User: The target is the ribonuclease P protein component from Prevotellaceae: MSEQKTFTLPKQERLCSRTLIEQLFLGHSQHKKEWPVRVVYQVVKRKDEDDAQAEVLMSVSKRYFKRAVKRNLVKRQLRESYRLHKAILTDVLALHPDTKILIAFIWLSGQTYDSVKVEKAVKAALEKIVDSLEQ

The starting binder is a nanobody, numbered sequentially along its chain: QVQLVESGGGLVQAGDSLRLSCAASGLTSDIYTMGWFRQAPGREREFVASILLDLDFTYGTDSVKGRFAISRDNAKNTMYLQMNSLKPEDTAVYYCAASSGYGLRSGYDYWGQGTQVTVSS

A model of the two together, with the target as the first chain:
């Protein structure tokens, strides 16, 4: 059997459920800003051990970039940055096995940036989420 | 300053369609949500539908699902509410609203003056 990539962002960690997206934006959600990224997030009940600890979406609006090539570049930077740093968040969530977090990463800029800048913003945003959870 | 102006209201018969428009001006990058509310005589203002501008995600209350559709023309800064299969209970003043938050149903800070929709049987 082929070796499964352990550092990818599995499908179950991708927030695509319309119901869960509604829940993220219907209830009391928190948000933090780390330019050029904003995160909107909410803790919800985790269904069972097969459910993910976190589900994320990456939003890059057509109002910032008309060309899909630029939007896809930024989405890839956001996903890679999250994948590299998600342990910051999931280590804390392991202490609360009946909870899950929903996170939307929202791009705020009409420009692209190098991957180091995007990674720093995502990491800092995750650290702010963790700080808010540990209160 | 954010200003919202509704248009497209009127008198129609049950089963008809009507499209409301909301012309928005002064929208800052901090406006993340726009929506439609309605208020019938003697009743409280109620949520109808909303859109998250950055996600193009739309949401509508159960009583209008399948009949009403919210949309937006980003080039014109105009939001629409397409209302199909209208019923007398849809009679209300319809308000356009905008928010600097991400809430779909609540937290709206800016309001238009409203447009009357009357549906006769």
């Amino acid at each position: 059997m082929s070796e499964q990539k352990t550092f990818t962002l599995p499908k179950q960690e991708r927030l695509c459920s319309r119901t869960l997206i509604e829940q993220l934006f219907l209830g009391h959600s928190q948000h933090k800003k780390e330019w050029p990224v904003r995160v909107v997030y909410q803790v919800v009940k985790r269904k069972d051990e097969d459910d993910a600890q976190a589900e994320v979406l990456m939003s890059v609006s057509k109002r910032y970039f008309k060309r899909a090539v630029k939007r896809n570049l930024v989405k890839r930077q956001l996903r890679e940055s999250y994948r590299l740093h998600k342990a910051i968040l999931t280590d804390v969530l392991a202490l609360h096995p009946d909870t899950k977090i929903l996170i939307a990463f929202i791009w705020l800029s009409g420009q692209t940036y190098d991957s180091v800048k995007v990674e720093k913003a995502v990491k800092a945003a995750l650290e702010k989420i963790v700080d808010s959870l540990e209160q | 300053q954010v200003q919202l102006v509704e248009s497209g209201g009127g008198l129609v018969q049950a089963g008809d369609s009507l499209r409301l428009s909301c012309a928005a001006s002064g929208l800052t990058s901090d406006i993340y949500t726009m929506g439609w509310f309605r208020q019938a005589p003697g009743r409280e203002r109620e949520f109808v539908a909303s859109i998250l501008l950055d996600l193009d995600f739309t949401y509508g209350t159960d009583s209008v699902k399948g009949r009403f559709a919210i949309s937006r023309d980003n080039a014109k800064n105009t939001m629409y509410l397409q209302m199909n299969s209208l019923k007398p209970e849809d009679t209300a003043v319809y308000y356009c609203a905008a928010s600097s938050g991400y809430g779909l149903r609540s937290g709206y800070d800016y309001w238009g003056q409203g447009t009357q929709v009357t549906v006769s049987s």

Where does it sit?

Advisor: The site spans a helical patch of the target (R18, I21, E22, F25, L26), strand residues including R38, V40, S59 and I106, and the loop from S61 to Y64. The binder's CDR2 and CDR3 make most of the contacts. All structures and effects discussed here come from a structural model, so they are plausible predictions that no measurement has verified. Each mutant is compared with the reference, the best design so far.

User: What do G103R and S106T do in CDR3?

Advisor: Together they are predicted to strengthen binding, and this mutant becomes the reference. G103 only grazes the target's F25, whereas arginine reaches the target's H28, lying against it and forming a hydrogen bond. Position 106 has no lasting contact either way. Elsewhere, the binder's L53 gains a backbone hydrogen bond to the target's S61, and its framework N74 settles against the target's R63. Neither mutation can be credited alone.

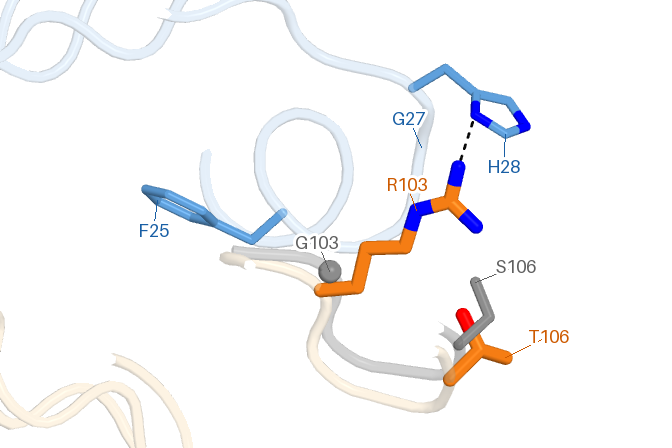
G103R and S106T with target F25, G27 and H28, showing old side chains in gray, new ones in orange and target residues in blue. These views use one predicted model apiece and draw its polar contacts as dashes; a bond that most other predictions lack is treated as absent in the text.

User: What about L52W and F57Q in CDR2?

Advisor: Predicted affinity decreases sharply, and the model cannot place the mutant reliably. In the reference, L52 rests on the target's F25, and F57 covers the target's R18, I21 and E22. Tryptophan may crowd the first spot, while glutamine gives up a broad nonpolar face at the second. Either could be responsible.

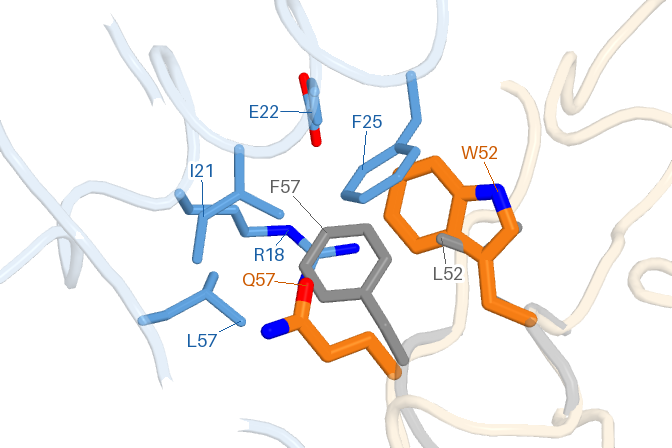
L52W and F57Q laid onto the reference pose, with target R18, I21, E22 and F25.

User: And L104I with R105L, in CDR3?

Advisor: This pair is predicted to be strongly deleterious, although the local contacts persist. I104 keeps the backbone-to-backbone hydrogen bond with the target's F25 and still lies against F25 and L26, and L105 meets L26 as arginine does. The binder's L53 does lose its bond to the target's S61. Branching next to the backbone at 104 or the lost charge at 105 may matter, but the contacts hardly explain so large a drop.

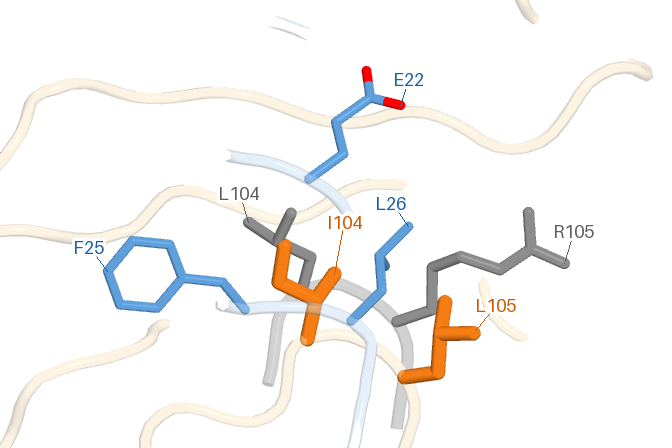
L104I and R105L beside target E22, F25 and L26.

User: How does R103S compare?

Advisor: It is predicted to be neutral, and the reference stays. Serine gives up both the hydrogen bond and the packing with the target's H28, and merely brushes F25. That suggests the H28 contact is dispensable and may not be the source of the earlier gain.

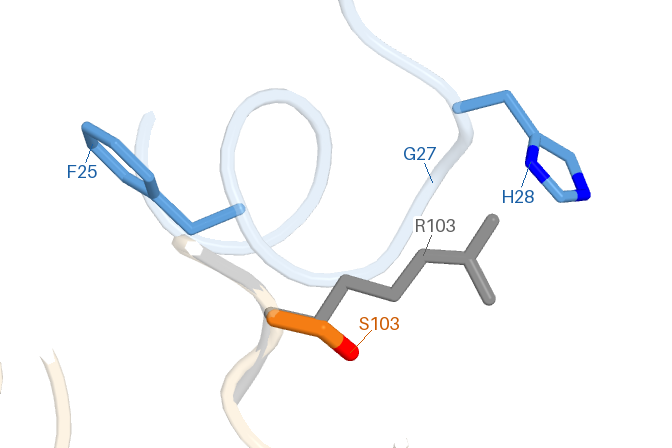
R103S near target F25, G27 and H28.

User: What happens with R105K and D109Q, also in CDR3?

Advisor: Predicted affinity increases, so both mutations join G103R and S106T in the reference. Lysine preserves the positive charge and, like arginine, has a long carbon stem suited to resting on the target's L26. Position 109 makes no stable contact before or after, though glutamine removes a negative charge. The contacts do not reveal which mutation helps, or why.

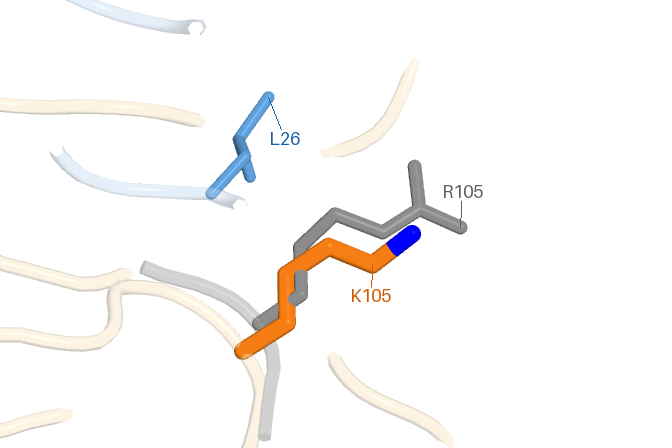
R105K next to target L26.

User: What does F57G do?

Advisor: It is predicted to weaken binding severely, leaving no trustworthy pose. Glycine removes the ring that spans the target's I21 and the neighboring R18 and E22, and it also makes the CDR2 backbone more flexible. As a single mutation, it points to F57 as an anchor on the helical patch.

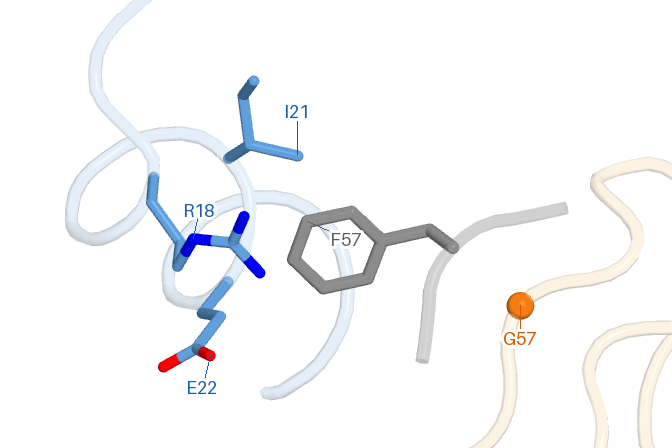
F57G with target R18, I21 and E22.

User: How about S29G in CDR1 with Y102V in CDR3?

Advisor: The combination is predicted to be deleterious. Position 29 is peripheral, trading a glancing contact with the target's R63 for one with Y64. Y102 lies against the target's F25, R38, V40 and I106, and the shorter valine retains only F25 and V40. Reduced coverage is the likelier cause, though S29G may contribute.

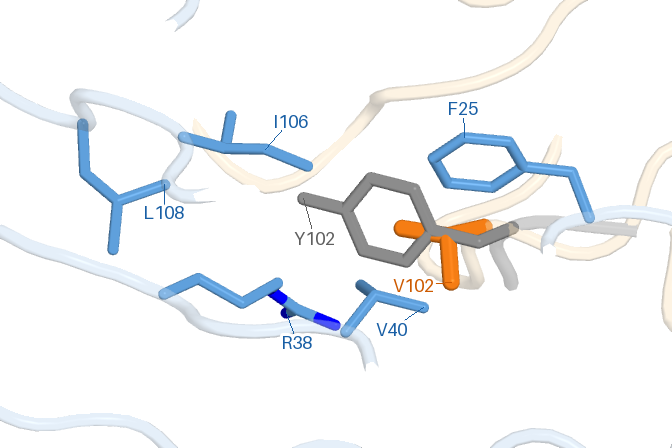
Y102V among target F25, R38, V40 and I106.

User: And D56E with Y59Q, in CDR2?

Advisor: Predicted affinity falls steeply, and no dependable pose emerges. D56 has no persistent target contact in this reference, and glutamate lengthens it while keeping its charge. Y59 lies across the target's E22 and L26, where flexible, polar glutamine is probably a poor substitute for a ring. This mutant alone cannot separate the two effects.

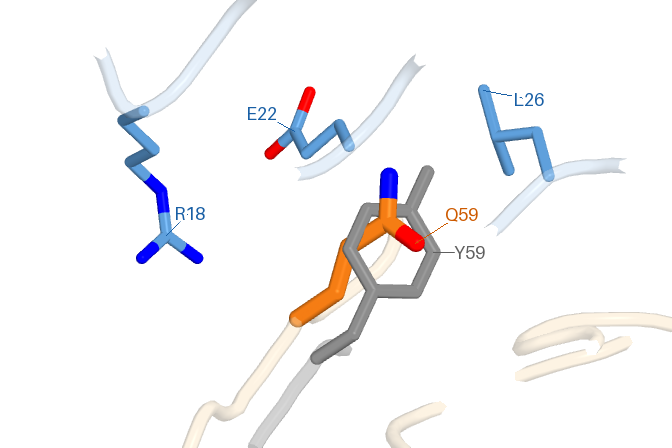
Y59Q beside target R18, E22 and L26.

User: What is the effect of D54Q in CDR2?

Advisor: The mutation is predicted to weaken binding. Glutamine keeps the backbone hydrogen bond to the target's S59 and the packing against I106, but being uncharged, it loses the salt bridge to the target's R63. That charge pair probably matters, especially as the binder's framework R72 puts another positive charge close to R63.

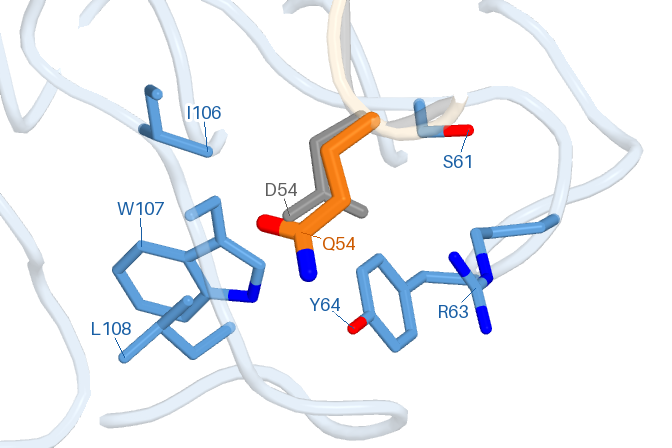
D54Q with target S61, R63, Y64 and I106.

User: What about R103T?

Advisor: Predicted affinity decreases. Threonine loses the contacts with the target's H28 and only skims F25 and G27. Serine also loses them, with no predicted cost against its own reference, so that loss is an incomplete explanation. Threonine's branched side chain may suit the CDR3 backbone less well.

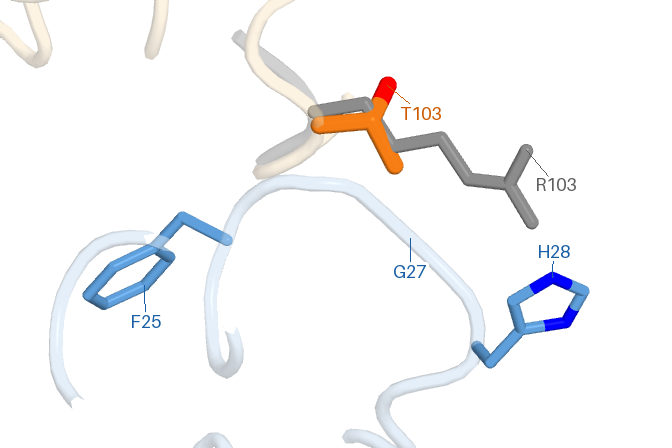
R103T near target F25, G27 and H28.

User: And Y59Q on its own?

Advisor: It is predicted to be highly deleterious, again without a reliable pose. Y59Q therefore suffices for a drop like that of the double mutant, and the effect of D56E remains unknown. The tyrosine lying over the target's E22 and L26 appears to be another anchor.

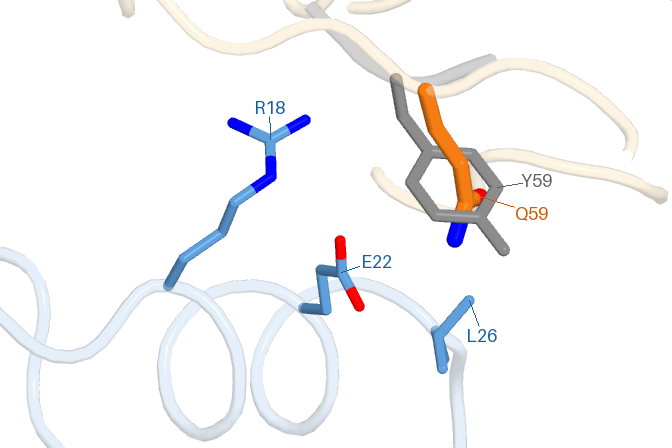
The single mutation Y59Q with target R18, E22 and L26.

User: What do L55P in CDR2 and Y102W in CDR3 do?

Advisor: They are predicted to weaken binding. Both positions keep touching the target's F25 and I106, but proline exchanges the target's S59 for L57, and tryptophan exchanges the target's V40 for H31. The binder also loses the hydrogen bonds from D54 to the target's S59 and from R103 to the target's H28, although its R72 is no longer close to the like-charged R63. Proline may distort CDR2, or the larger ring may shift the fit.

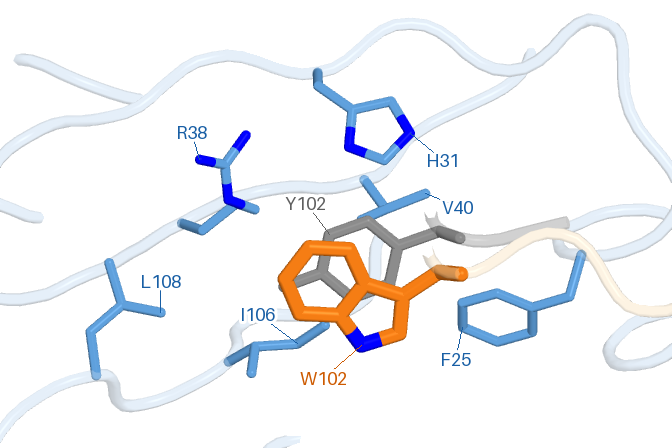
Y102W among target F25, H31, R38, V40 and I106.

User: How does Y102R with R103A fare?

Advisor: Predicted affinity decreases greatly. R102 still meets the target's F25 and I106, but loses V40 and brings a positive charge close to the target's R38. A103 gives up the target's H28 and scarcely reaches F25. Since serine is tolerated at 103, the lost ring and the repulsion at 102 are the likelier causes, though neither mutation is isolated.

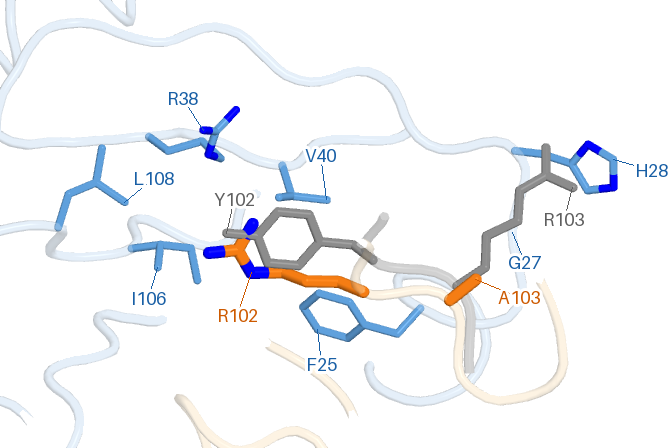
Y102R and R103A with target F25, H28, R38, V40 and I106.

User: And L55R with Y102R?

Advisor: This mutant is predicted to weaken binding drastically, and its placement is uncertain. In the reference, L55 and Y102 both lie against the target's F25 and I106. Two arginines would put charge onto that nonpolar surface, near the target's positive R38, which is probably costly.

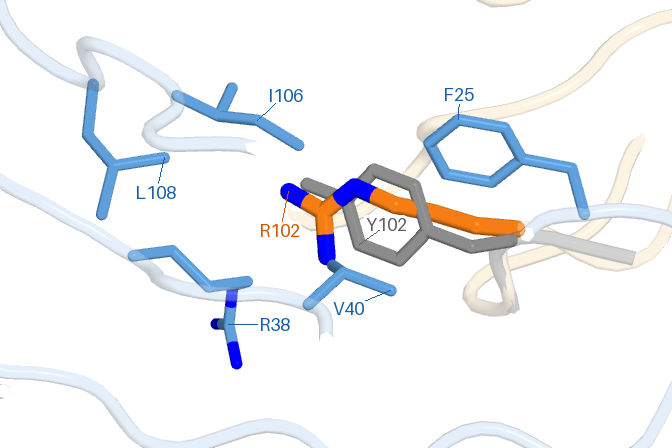
Y102R laid onto the reference pose, with target F25, R38, V40 and I106.

User: What about L53V and F57Y in CDR2?

Advisor: The pair is predicted to be very deleterious. V53 packs against the target's R63, where leucine makes only light contact with S61 and R63. Y57 keeps the target's I21 but loses R18 and E22. The added hydroxyl may push the ring out of position, although valine could also alter the loop.

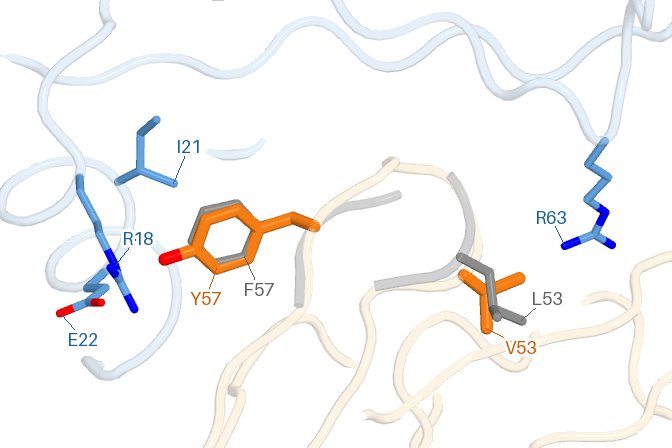
F57Y and L53V with target R18, I21, E22 and R63.

User: What does Y32H do in CDR1?

Advisor: It is predicted to strengthen binding substantially, and this mutant becomes the reference. Y32 forms a hydrogen bond with the target's R38, while the smaller histidine makes only faint contact with the target's R38, R63, Y64 and L108. The new contacts appear elsewhere. The binder's T28 gains a backbone hydrogen bond to the target's R63, and its D56 now packs against and hydrogen-bonds to the target's S61. The smaller ring may let the binder settle more closely onto that loop.

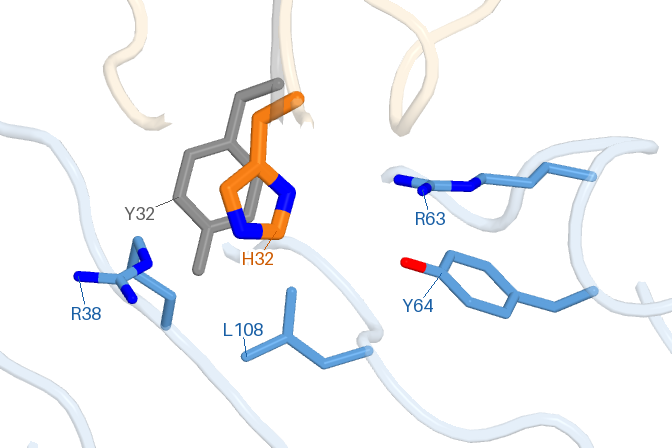
Y32H with target R38, R63, Y64 and L108.

User: How about D56H with Y102D?

Advisor: Predicted affinity drops markedly. H56 loses the hydrogen bonds that D56 now makes to the target's S61 and the backbone of K62. D102 gains a salt bridge with the target's R38 and a hydrogen bond to its H31, and keeps F25 and V40, but loses I106. Elsewhere, the binder's L55 picks up the target's L57, while its D54 and N74 stop packing against the target's Y64 and R63, respectively. The new charge pair apparently cannot offset the combined losses.

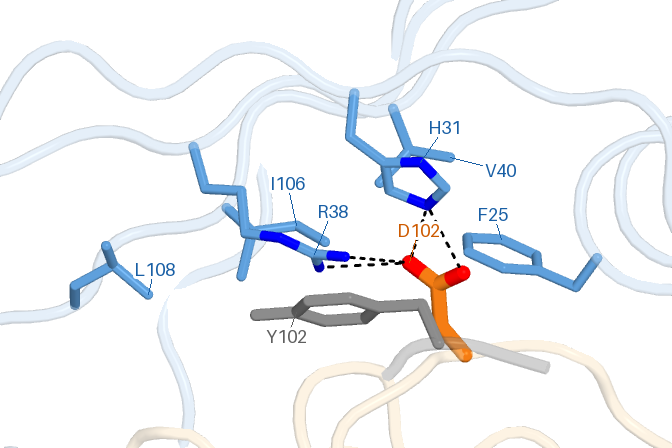
Y102D among target F25, H31, R38, V40 and I106.

User: And S29A in CDR1 with L104V in CDR3?

Advisor: These are predicted to be strongly deleterious. Position 29 grazes the target's R63 either way, and V104 retains the backbone bond to the target's F25 and the packing on F25 and L26. However, the binder's T28 and N74 both lose their contacts with R63. Valine branches next to the backbone, as isoleucine does, so leucine's shape may matter at 104, but neither replacement appears without a second mutation.

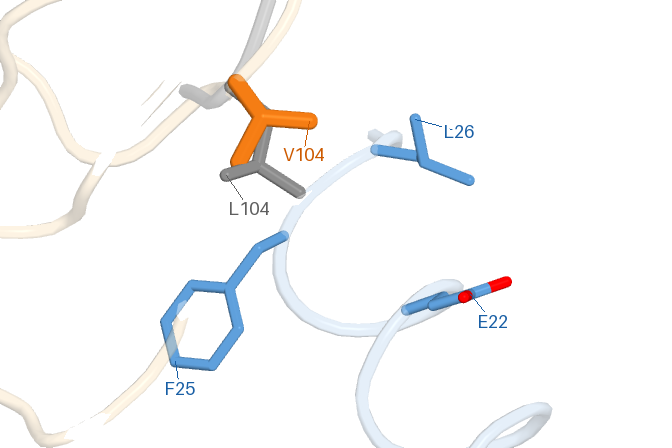
L104V beside target E22, F25 and L26.

User: Which design is best overall?

Advisor: It is the reference carrying Y32H, G103R, R105K, S106T and D109Q, with a confidently modelled interface and much higher predicted affinity than the start. Its sequence is: QVQLVESGGGLVQAGDSLRLSCAASGLTSDIHTMGWFRQAPGREREFVASILLDLDFTYGTDSVKGRFAISRDNAKNTMYLQMNSLKPEDTAVYYCAASSGYRLKTGYQYWGQGTQVTVSS

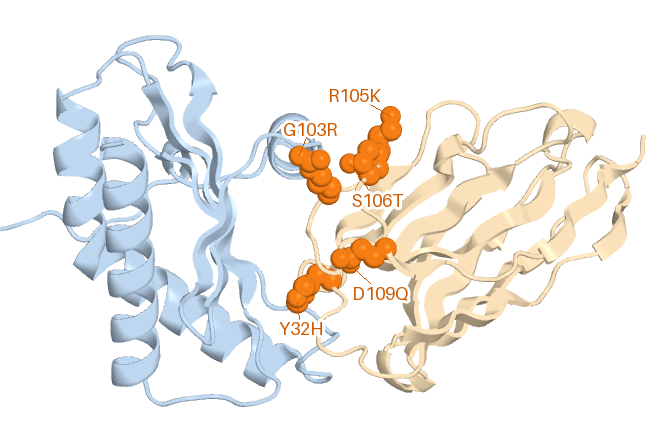
The final complex, with the target in pale blue, the binder in pale orange and side chains that differ from the start as orange spheres.

User: What does this target want from a binder?

Advisor: The predictions favor nonpolar and aromatic cover over the target's helical patch and adjoining strands. On the binder, that means phenylalanine at 57 over the target's R18, I21 and E22, and tyrosine at 59 over E22 and L26. With less certainty, since they change only in pairs, it also means tyrosine at 102 and leucines at 52, 55 and 104, all around the target's F25.

Along the target's S61 to Y64 loop, the predictions favor polar partners: aspartate at 54 to pair with R63, probably aspartate at 56 for S61 and K62, and histidine over tyrosine at 32. Position 103 accepts arginine or serine, and lysine suits 105.

They argue against removing the rings at 57 and 59, neutralizing 54, or placing threonine at 103. More tentatively, they disfavor charge at 55 or 102, extra bulk at 52, a hydroxyl on the ring at 57, and valine or isoleucine at 104.